# A nanobody against a Mesorhizobium VbhA domain protein

The target is an antitoxin VbhA domain-containing protein from Mesorhizobium, possibly just one domain of it. The site combines an N-terminal loop with helices bearing hydrophobic and charged side chains.

Target sequence: MMGKQLQQRYMRVTDEKSSFLRDVCKTLRREYGYPAGSEQAMGIANEILALFESGLTDEESLLDAYRRGKV

Starting nanobody: QVQLVESGGGLVQAGDSLRLSCAASGRTFSLFNMGWFRQALGKEREFVAVISASGGRTYYTDSVKGRFTISRDNAKNTVYLQMNSLKPEDTAVYYCARESFYDTDDDDISSFFLYWGQGTQVTVSS

A model of the two together, with the target as the first chain:
């Protein structure tokens, strides 16, 4: 209960773009079975940022590109 | 590699104002929420303020509301903390912090911030 309330307060500050990228990273972390807070979860965050900087600005494109890089 | 460098701290009297600055390195400053935290001697680091990536939204700890203002200039990769009506209890090392998209399940607001500056000392005498 208390942790959920604190997270909601922080998420109310987050811009749509930042929240969107965080959601992409969460989706991929769960998909590949990595623990929250893991080194692999940080690796996803770094790779998604790099893909976004390369010009992929929508969720489907980011997910597809990440998944293709894992093949 | 992200580097964060705080400046603007010093010794002031109660009632004075100070403005802290935080220079951030890296290409994508405008994608990240930025925060200020502080740590008084012998105490745990505490949250002070956070500003959204665009600068459009802010959140403050209760003890600084109405006195402190967080702002950012994305063209200069810089975050500011304007501190007015300073009190002795504001004495602390102030840290600038940058958000990560790192997926974690920790409850603490500080867990959303993985990159921290070295801090700048603010001392408020009565």
């Amino acid at each position: 209960m208390m942790g959920k309330q604190l997270q909601q307060r922080y998420m109310r500050v987050t811009d749509e773009k930042s929240s969107f990228l965080r959601d992409v990273c969460k989706t991929l972390r769960r998909e590949y079975g990595y623990p929250a807070g893991s080194e692999q979860a940080m690796g996803i965050a770094n790779e998604i940022l790099a893909l976004f900087e390369s010009g992929l600005t929508d969720e489907e494109s980011l997910l597809d590109a990440y998944r293709r890089g894992k093949v | 590699q992200v580097q964060l460098v705080e400046s603007g701290g010093g010794l002031v009297q109660a009632g004075d104002s100070l403005r802290l600055s935080c220079a951030a390195s890296g290409r994508t400053f405008s994608l990240f929420n930025m925060g200020w935290f502080r740590q008084a001697l012998g105490k745990e680091r505490e949250f002070v303020a956070v500003i959204s990536a665009s600068g459009g939204r802010t959140y403050y700890t209760d003890s600084v509301k109405g006195r402190f203002t967080i702002s950012r200039d994305n063209a200069k990769n810089t975050v500011y903390l304007q501190m007015n009506s300073l009190k002795p209890e504001d004495t602390a090392v102030y840290y600038c912090a940058r958000e990560s998209f790192y997926d974690t399940d920790d409850d603490d607001i500080s867990s959303f911030f993985l990159y921290w500056g070295q801090g700048t000392q603010v001392t408020v005498s009565s």

All structures and binding effects here are predicted, not measured. Numbering is sequential along each chain and follows no antibody scheme. Each step substitutes binder residues in the reference, the best design so far.

## Step 1: S54N, T58F, E99K, Y102I

Binder S54 hydrogen-bonds to target D15, T58 grazes target V13, E99 pairs with target R22, and Y102 rests on target G37, A41 and M42. The entry is a predicted regression from the reference. No reliable pose emerges, though lysine at 99 may repel the arginine.

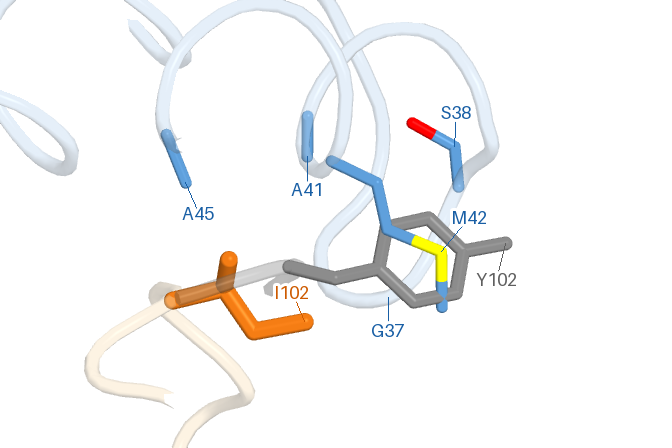
Y102I near target G37, A41 and M42, with the old side chain gray, the new orange and target residues blue. Here and below, any dashes link polar atoms that lie close in one sampled model; a bond that most other predictions lack is treated as absent in the text.

## Step 2: N33Q, A53K, R57W, F101V

Binder N33, A53 and R57 hydrogen-bond to the target loop, while F101 lies against target S18 and L21. Per the model, the set probably lowers affinity. The pose is uncertain; three larger side chains may crowd the loop.

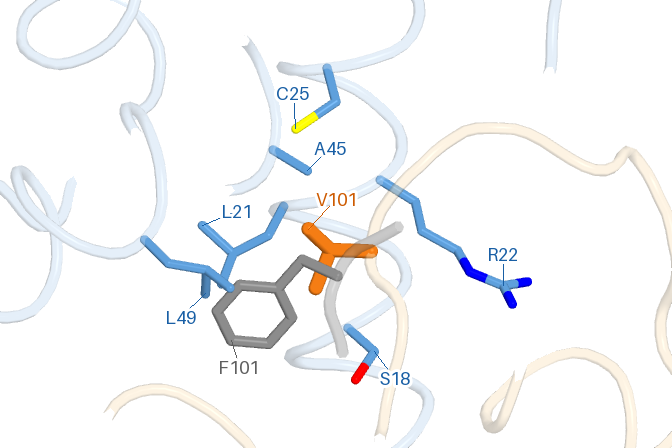
F101V near target S18, L21 and L49.

## Step 3: R57S, F101L, I109P, F112H

Binder R57 contacts target R12 and V13, F101 meets target S18 and L21, and I109 and F112 share target Y10. Against the reference, this likely wins on predicted binding and is carried forward.

S57 makes no lasting contact, but L101 reaches target L21, C25, A45 and L49, and H112 meets target Y10 and R12. Leucine may fit between the helices better than a rigid ring.

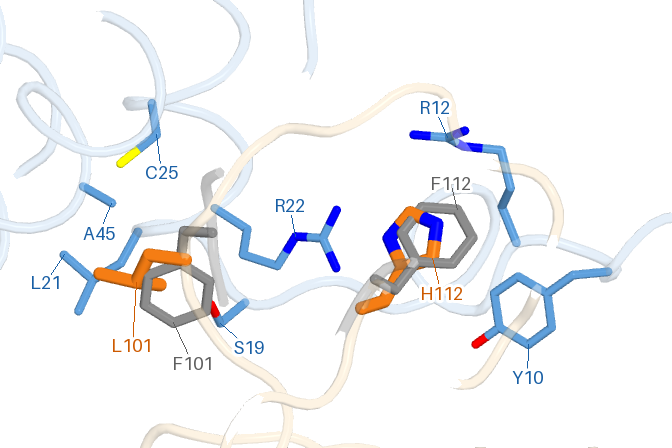
F101L and F112H with target Y10, R12, L21 and C25.

## Step 4: N33D, S100L, H112F, F113Y

Binder H112 rests on target Y10 and R12; the other three only brush the target. This enters as a computed regression. Without a dependable pose, the cause stays open.

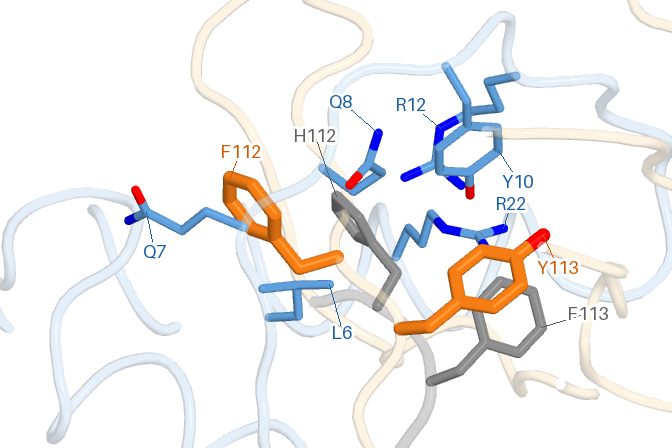
H112F and F113Y near target Y10 and R12.

## Step 5: S52G, S100L, D103E, D108Y

Binder D103 forms a salt bridge with target R29, while S52, S100 and D108 make little or no contact. The model suggests these substitutions boost affinity, so they join the reference.

E103 bridges to both target K26 and R29, plausibly through its longer reach. Y108 meets target K4 and hydrogen-bonds to target Q7. G52 and L100 make only glancing contacts.

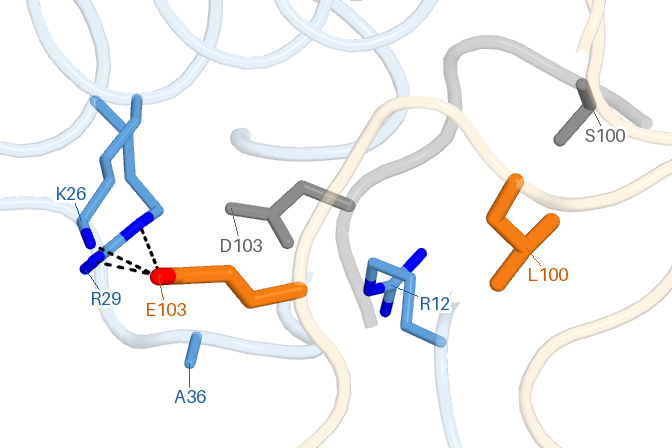
D103E and S100L with target R12, K26 and R29.

## Step 6: L31G, E103D, P109D, H112F

Binder L31 covers target L21 and F52, E103 pairs with target K26 and R29, and P109 and H112 touch target Y10. The variant likely loses heavily on predicted binding. Its pose is unresolved, but removing leucine and shortening the acid could weaken both helical contacts.

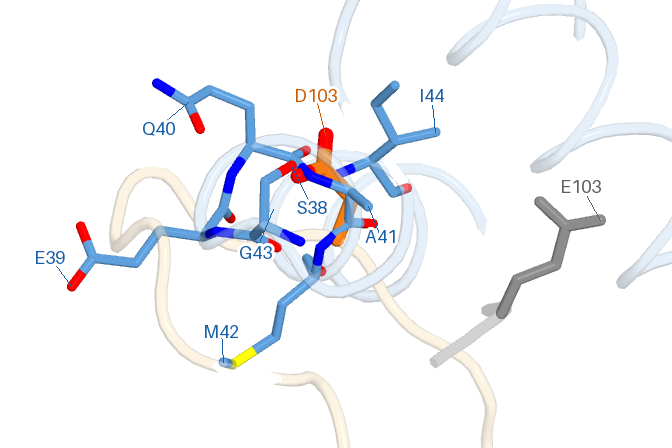
E103D, overlaid on the earlier design's pose, near target S38, A41 and M42.

## Step 7: N33R, A53R, S57D, T58V

Binder N33, A53 and S57 hydrogen-bond along target V13 to D15, and T58 skims target V13. The entry is a large predicted regression. No pose is trustworthy; two arginines may be too bulky here.

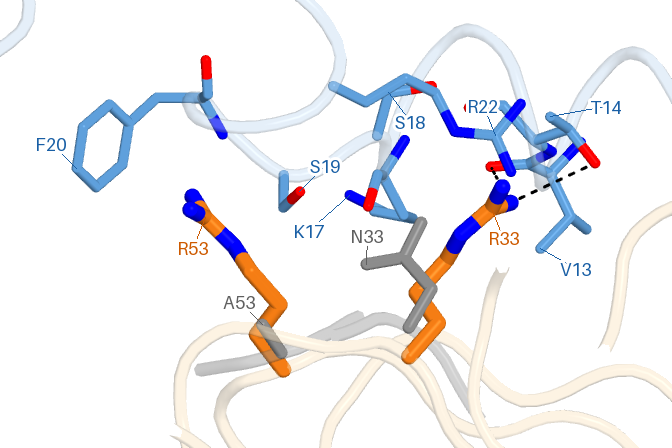
N33R and A53R near target V13, K17 and S18.

## Step 8: L31I, F113W

Binder L31 sits on target L21 and F52, and F113 on target Y10. Per the model, the pair probably lowers affinity.

I31 keeps both partners, but W113 finds no stable one. The pose shifts and binder E99 releases target Y10, suggesting that the larger ring disturbs the loop.

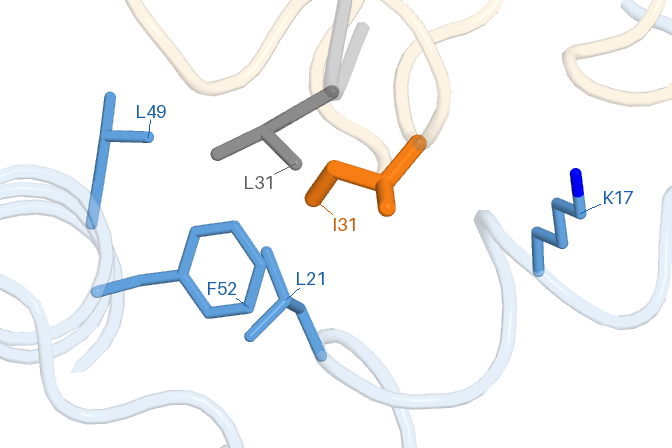
L31I with target L21 and F52.

## Step 9: S30G, L101M

Binder S30 grazes target K17, and L101 now leans on target L21. The pair likely ties on predicted binding, so the reference stays.

G30 remains peripheral, while M101 adds target C25, A45, I48 and L49. The cost of ordering a flexible methionine may offset that extra packing.

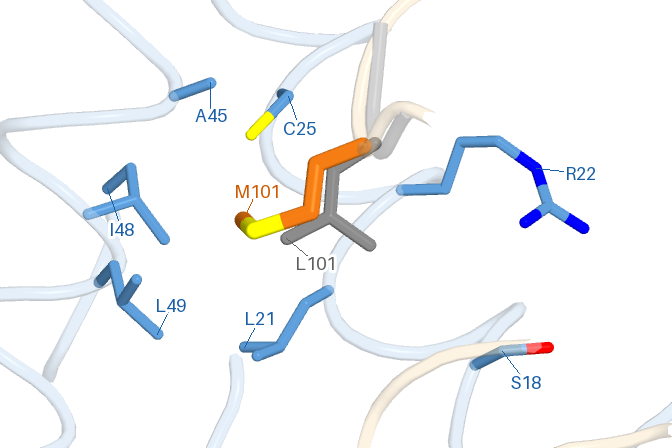
L101M among target L21, C25, A45, I48 and L49.

## Step 10: A53N, Y59Q, L101Q, D107Y

Binder A53, Y59 and L101 contact target D15, M11 and L21, respectively, and D107 pairs with target R9. This enters as a large computed regression. No convincing pose forms; a polar amide on the hydrophobic patch and a missing salt bridge are plausible causes.

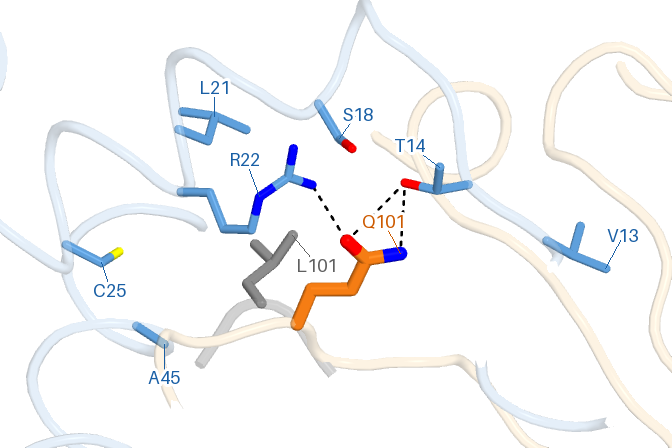
L101Q near target L21, C25 and A45.

## Step 11: T28S, F113Y, L114A

Binder T28 touches target L49 and E53, F113 meets target Y10, and L114 has no regular partner. Modelled affinity probably rises, and all three substitutions are kept.

S28 hydrogen-bonds to target E53, which binder R27 now also touches. Y113 only brushes target M11 and A114 stays uninvolved, so the gain may lie around the glutamate.

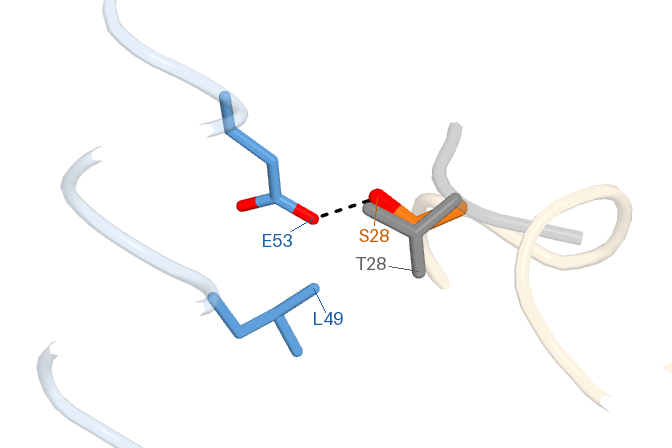
T28S with target L49 and E53.

## Step 12: S57R, P109I

Binder S57 contacts target V13 and T14, and P109 lies against target Q8 and M11. These reversions likely win on predicted binding and become the reference.

R57 rests on target T14. I109 forms a backbone hydrogen bond with target Q8, perhaps using the amide hydrogen that proline lacks. Binder D107 regains its salt bridge to target R9, although E99 loses its bridge to target R22.

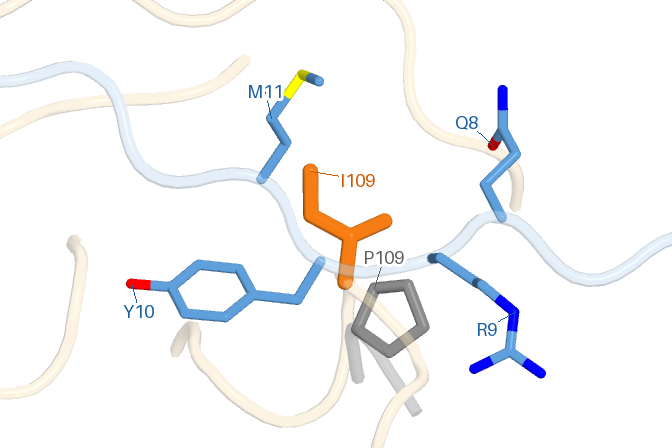
P109I along target Q8 to M11.

## Step 13: F32N, A53S, E99D, D107N

Binder F32 covers target L49, A53 meets target D15, K17 and S18, and E99 and D107 pair with target R12 and R9, respectively. The entry is a steep predicted regression.

In a shifted pose, S53 bonds to target D15 and D99 switches to target R22. N32 gives up the hydrophobic contact and N107 the salt bridge, which may explain the loss.

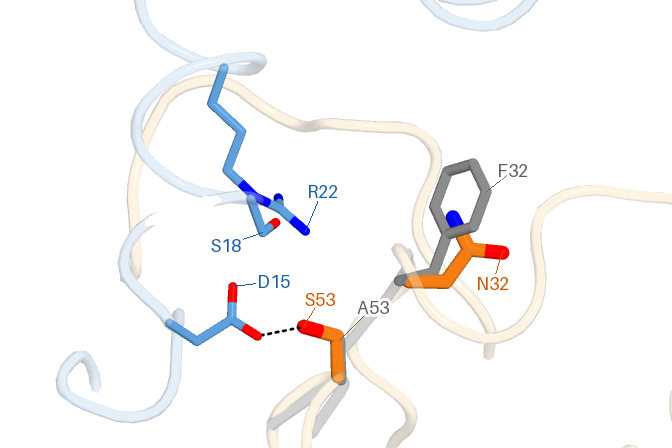
A53S and F32N near target D15, S18 and R22, with the old binder overlaid on the new pose.

## Step 14: G52Y, E99D, E103Q, Y108E

Binder G52 skims target V13 and D15, E99 and E103 hold salt bridges, and Y108 touches target Q7. Per the model, affinity probably falls sharply. The pose is undetermined, but crowding at 52 and neutralizing 103 could both hurt.

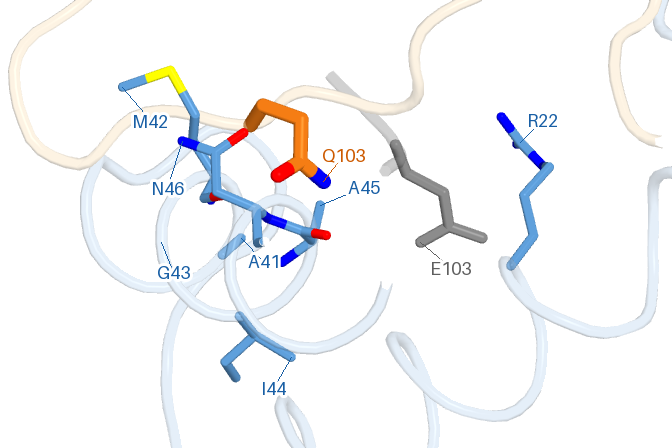
E103Q, overlaid on the earlier design's pose, near target R22, M42 and A45.

## Step 15: A53N, Y102F, D105I, Y108M

Binder A53 nestles against target K17 and S18, and Y102 against target A41, M42 and A45. D105 grazes target A36 and G37, and Y108 meets target Q7. The set likely loses by a wide margin on predicted binding. With no reliable pose, crowding at 53 is only a guess.

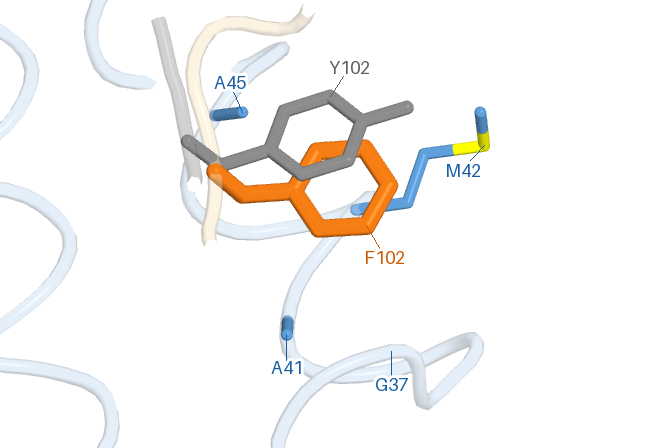
Y102F with target A41, M42 and A45.

## Step 16: G52S, R57S, Y108D

Binder G52 brushes target V13 and D15, R57 lies on target T14, and Y108 on target Q7. This enters as a computed regression.

S52 settles against target D15, but S57 and D108 hardly reach the loop. Their shorter side chains may give up useful packing.

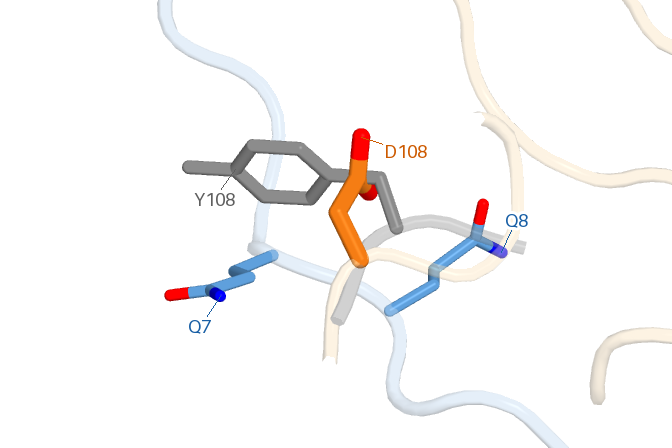
Y108D near target Q7 and Q8.

## Step 17: R57S, L100G, Y108D, H112F

Binder R57, Y108 and H112 touch target T14, Q7 and Y10, respectively, and the L100 backbone bonds to target R22. The model points to much lower affinity.

S57 moves to target V13 and F112 to target R12, while D108 nearly disengages. G100 loses the backbone bond, possibly because glycine loosens CDR3.

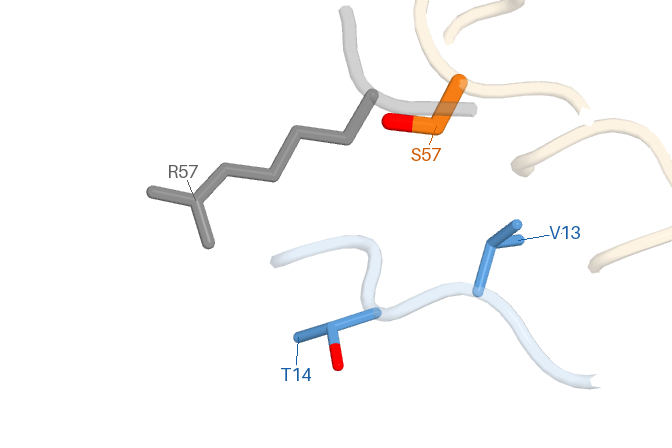
R57S near target V13 and T14.

## Step 18: S28T, R57S, H112F

Binder S28 hydrogen-bonds to target E53, R57 touches target T14, and H112 target Y10. Against the reference, this likely loses heavily on predicted binding.

T28 contacts target L49 and E53 without that bond, and binder R27 loses its bond to the same glutamate's backbone. S57 bonds to target T14, and F112 meets target Y10 and R12. These modest changes do not readily explain so large a drop.

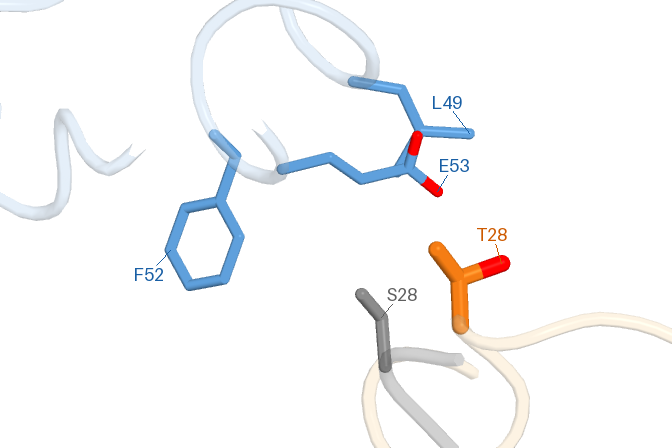
S28T with target L49, F52 and E53.

## The resulting design

The best design comes from step 12 and is predicted to bind far better than the start. It carries T28S, S52G, S100L, F101L, D103E, D108Y, F112H, F113Y and L114A.

Final sequence: QVQLVESGGGLVQAGDSLRLSCAASGRSFSLFNMGWFRQALGKEREFVAVIGASGGRTYYTDSVKGRFTISRDNAKNTVYLQMNSLKPEDTAVYYCARELLYETDDDYISSHYAYWGQGTQVTVSS

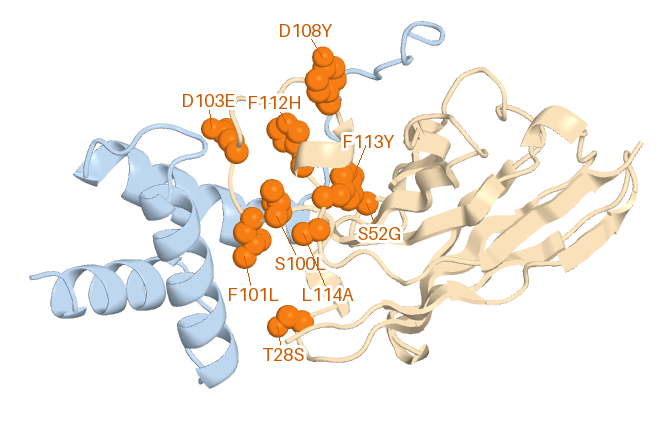
The final complex, with the target pale blue, the binder pale orange and side chains that differ from the start as orange spheres.

## What this target wants

Substitutions always come in groups here, so individual preferences are inferred. On the target helices, the predictions favor hydrophobic packing from binder L31, F32, Y102 and leucine or methionine at 101. They also favor glutamate at 103 for target K26 and R29, and serine at 28 for target E53.

Along the target loop, they favor binder acids E99 and D107 facing arginines, backbone pairing from I109, and packing from R57, Y108 and H112.

The predictions disfavor sets that enlarge binder A53, replace N33 or the salt-bridging acids, make the hydrophobic contacts polar, or return position 112 to phenylalanine.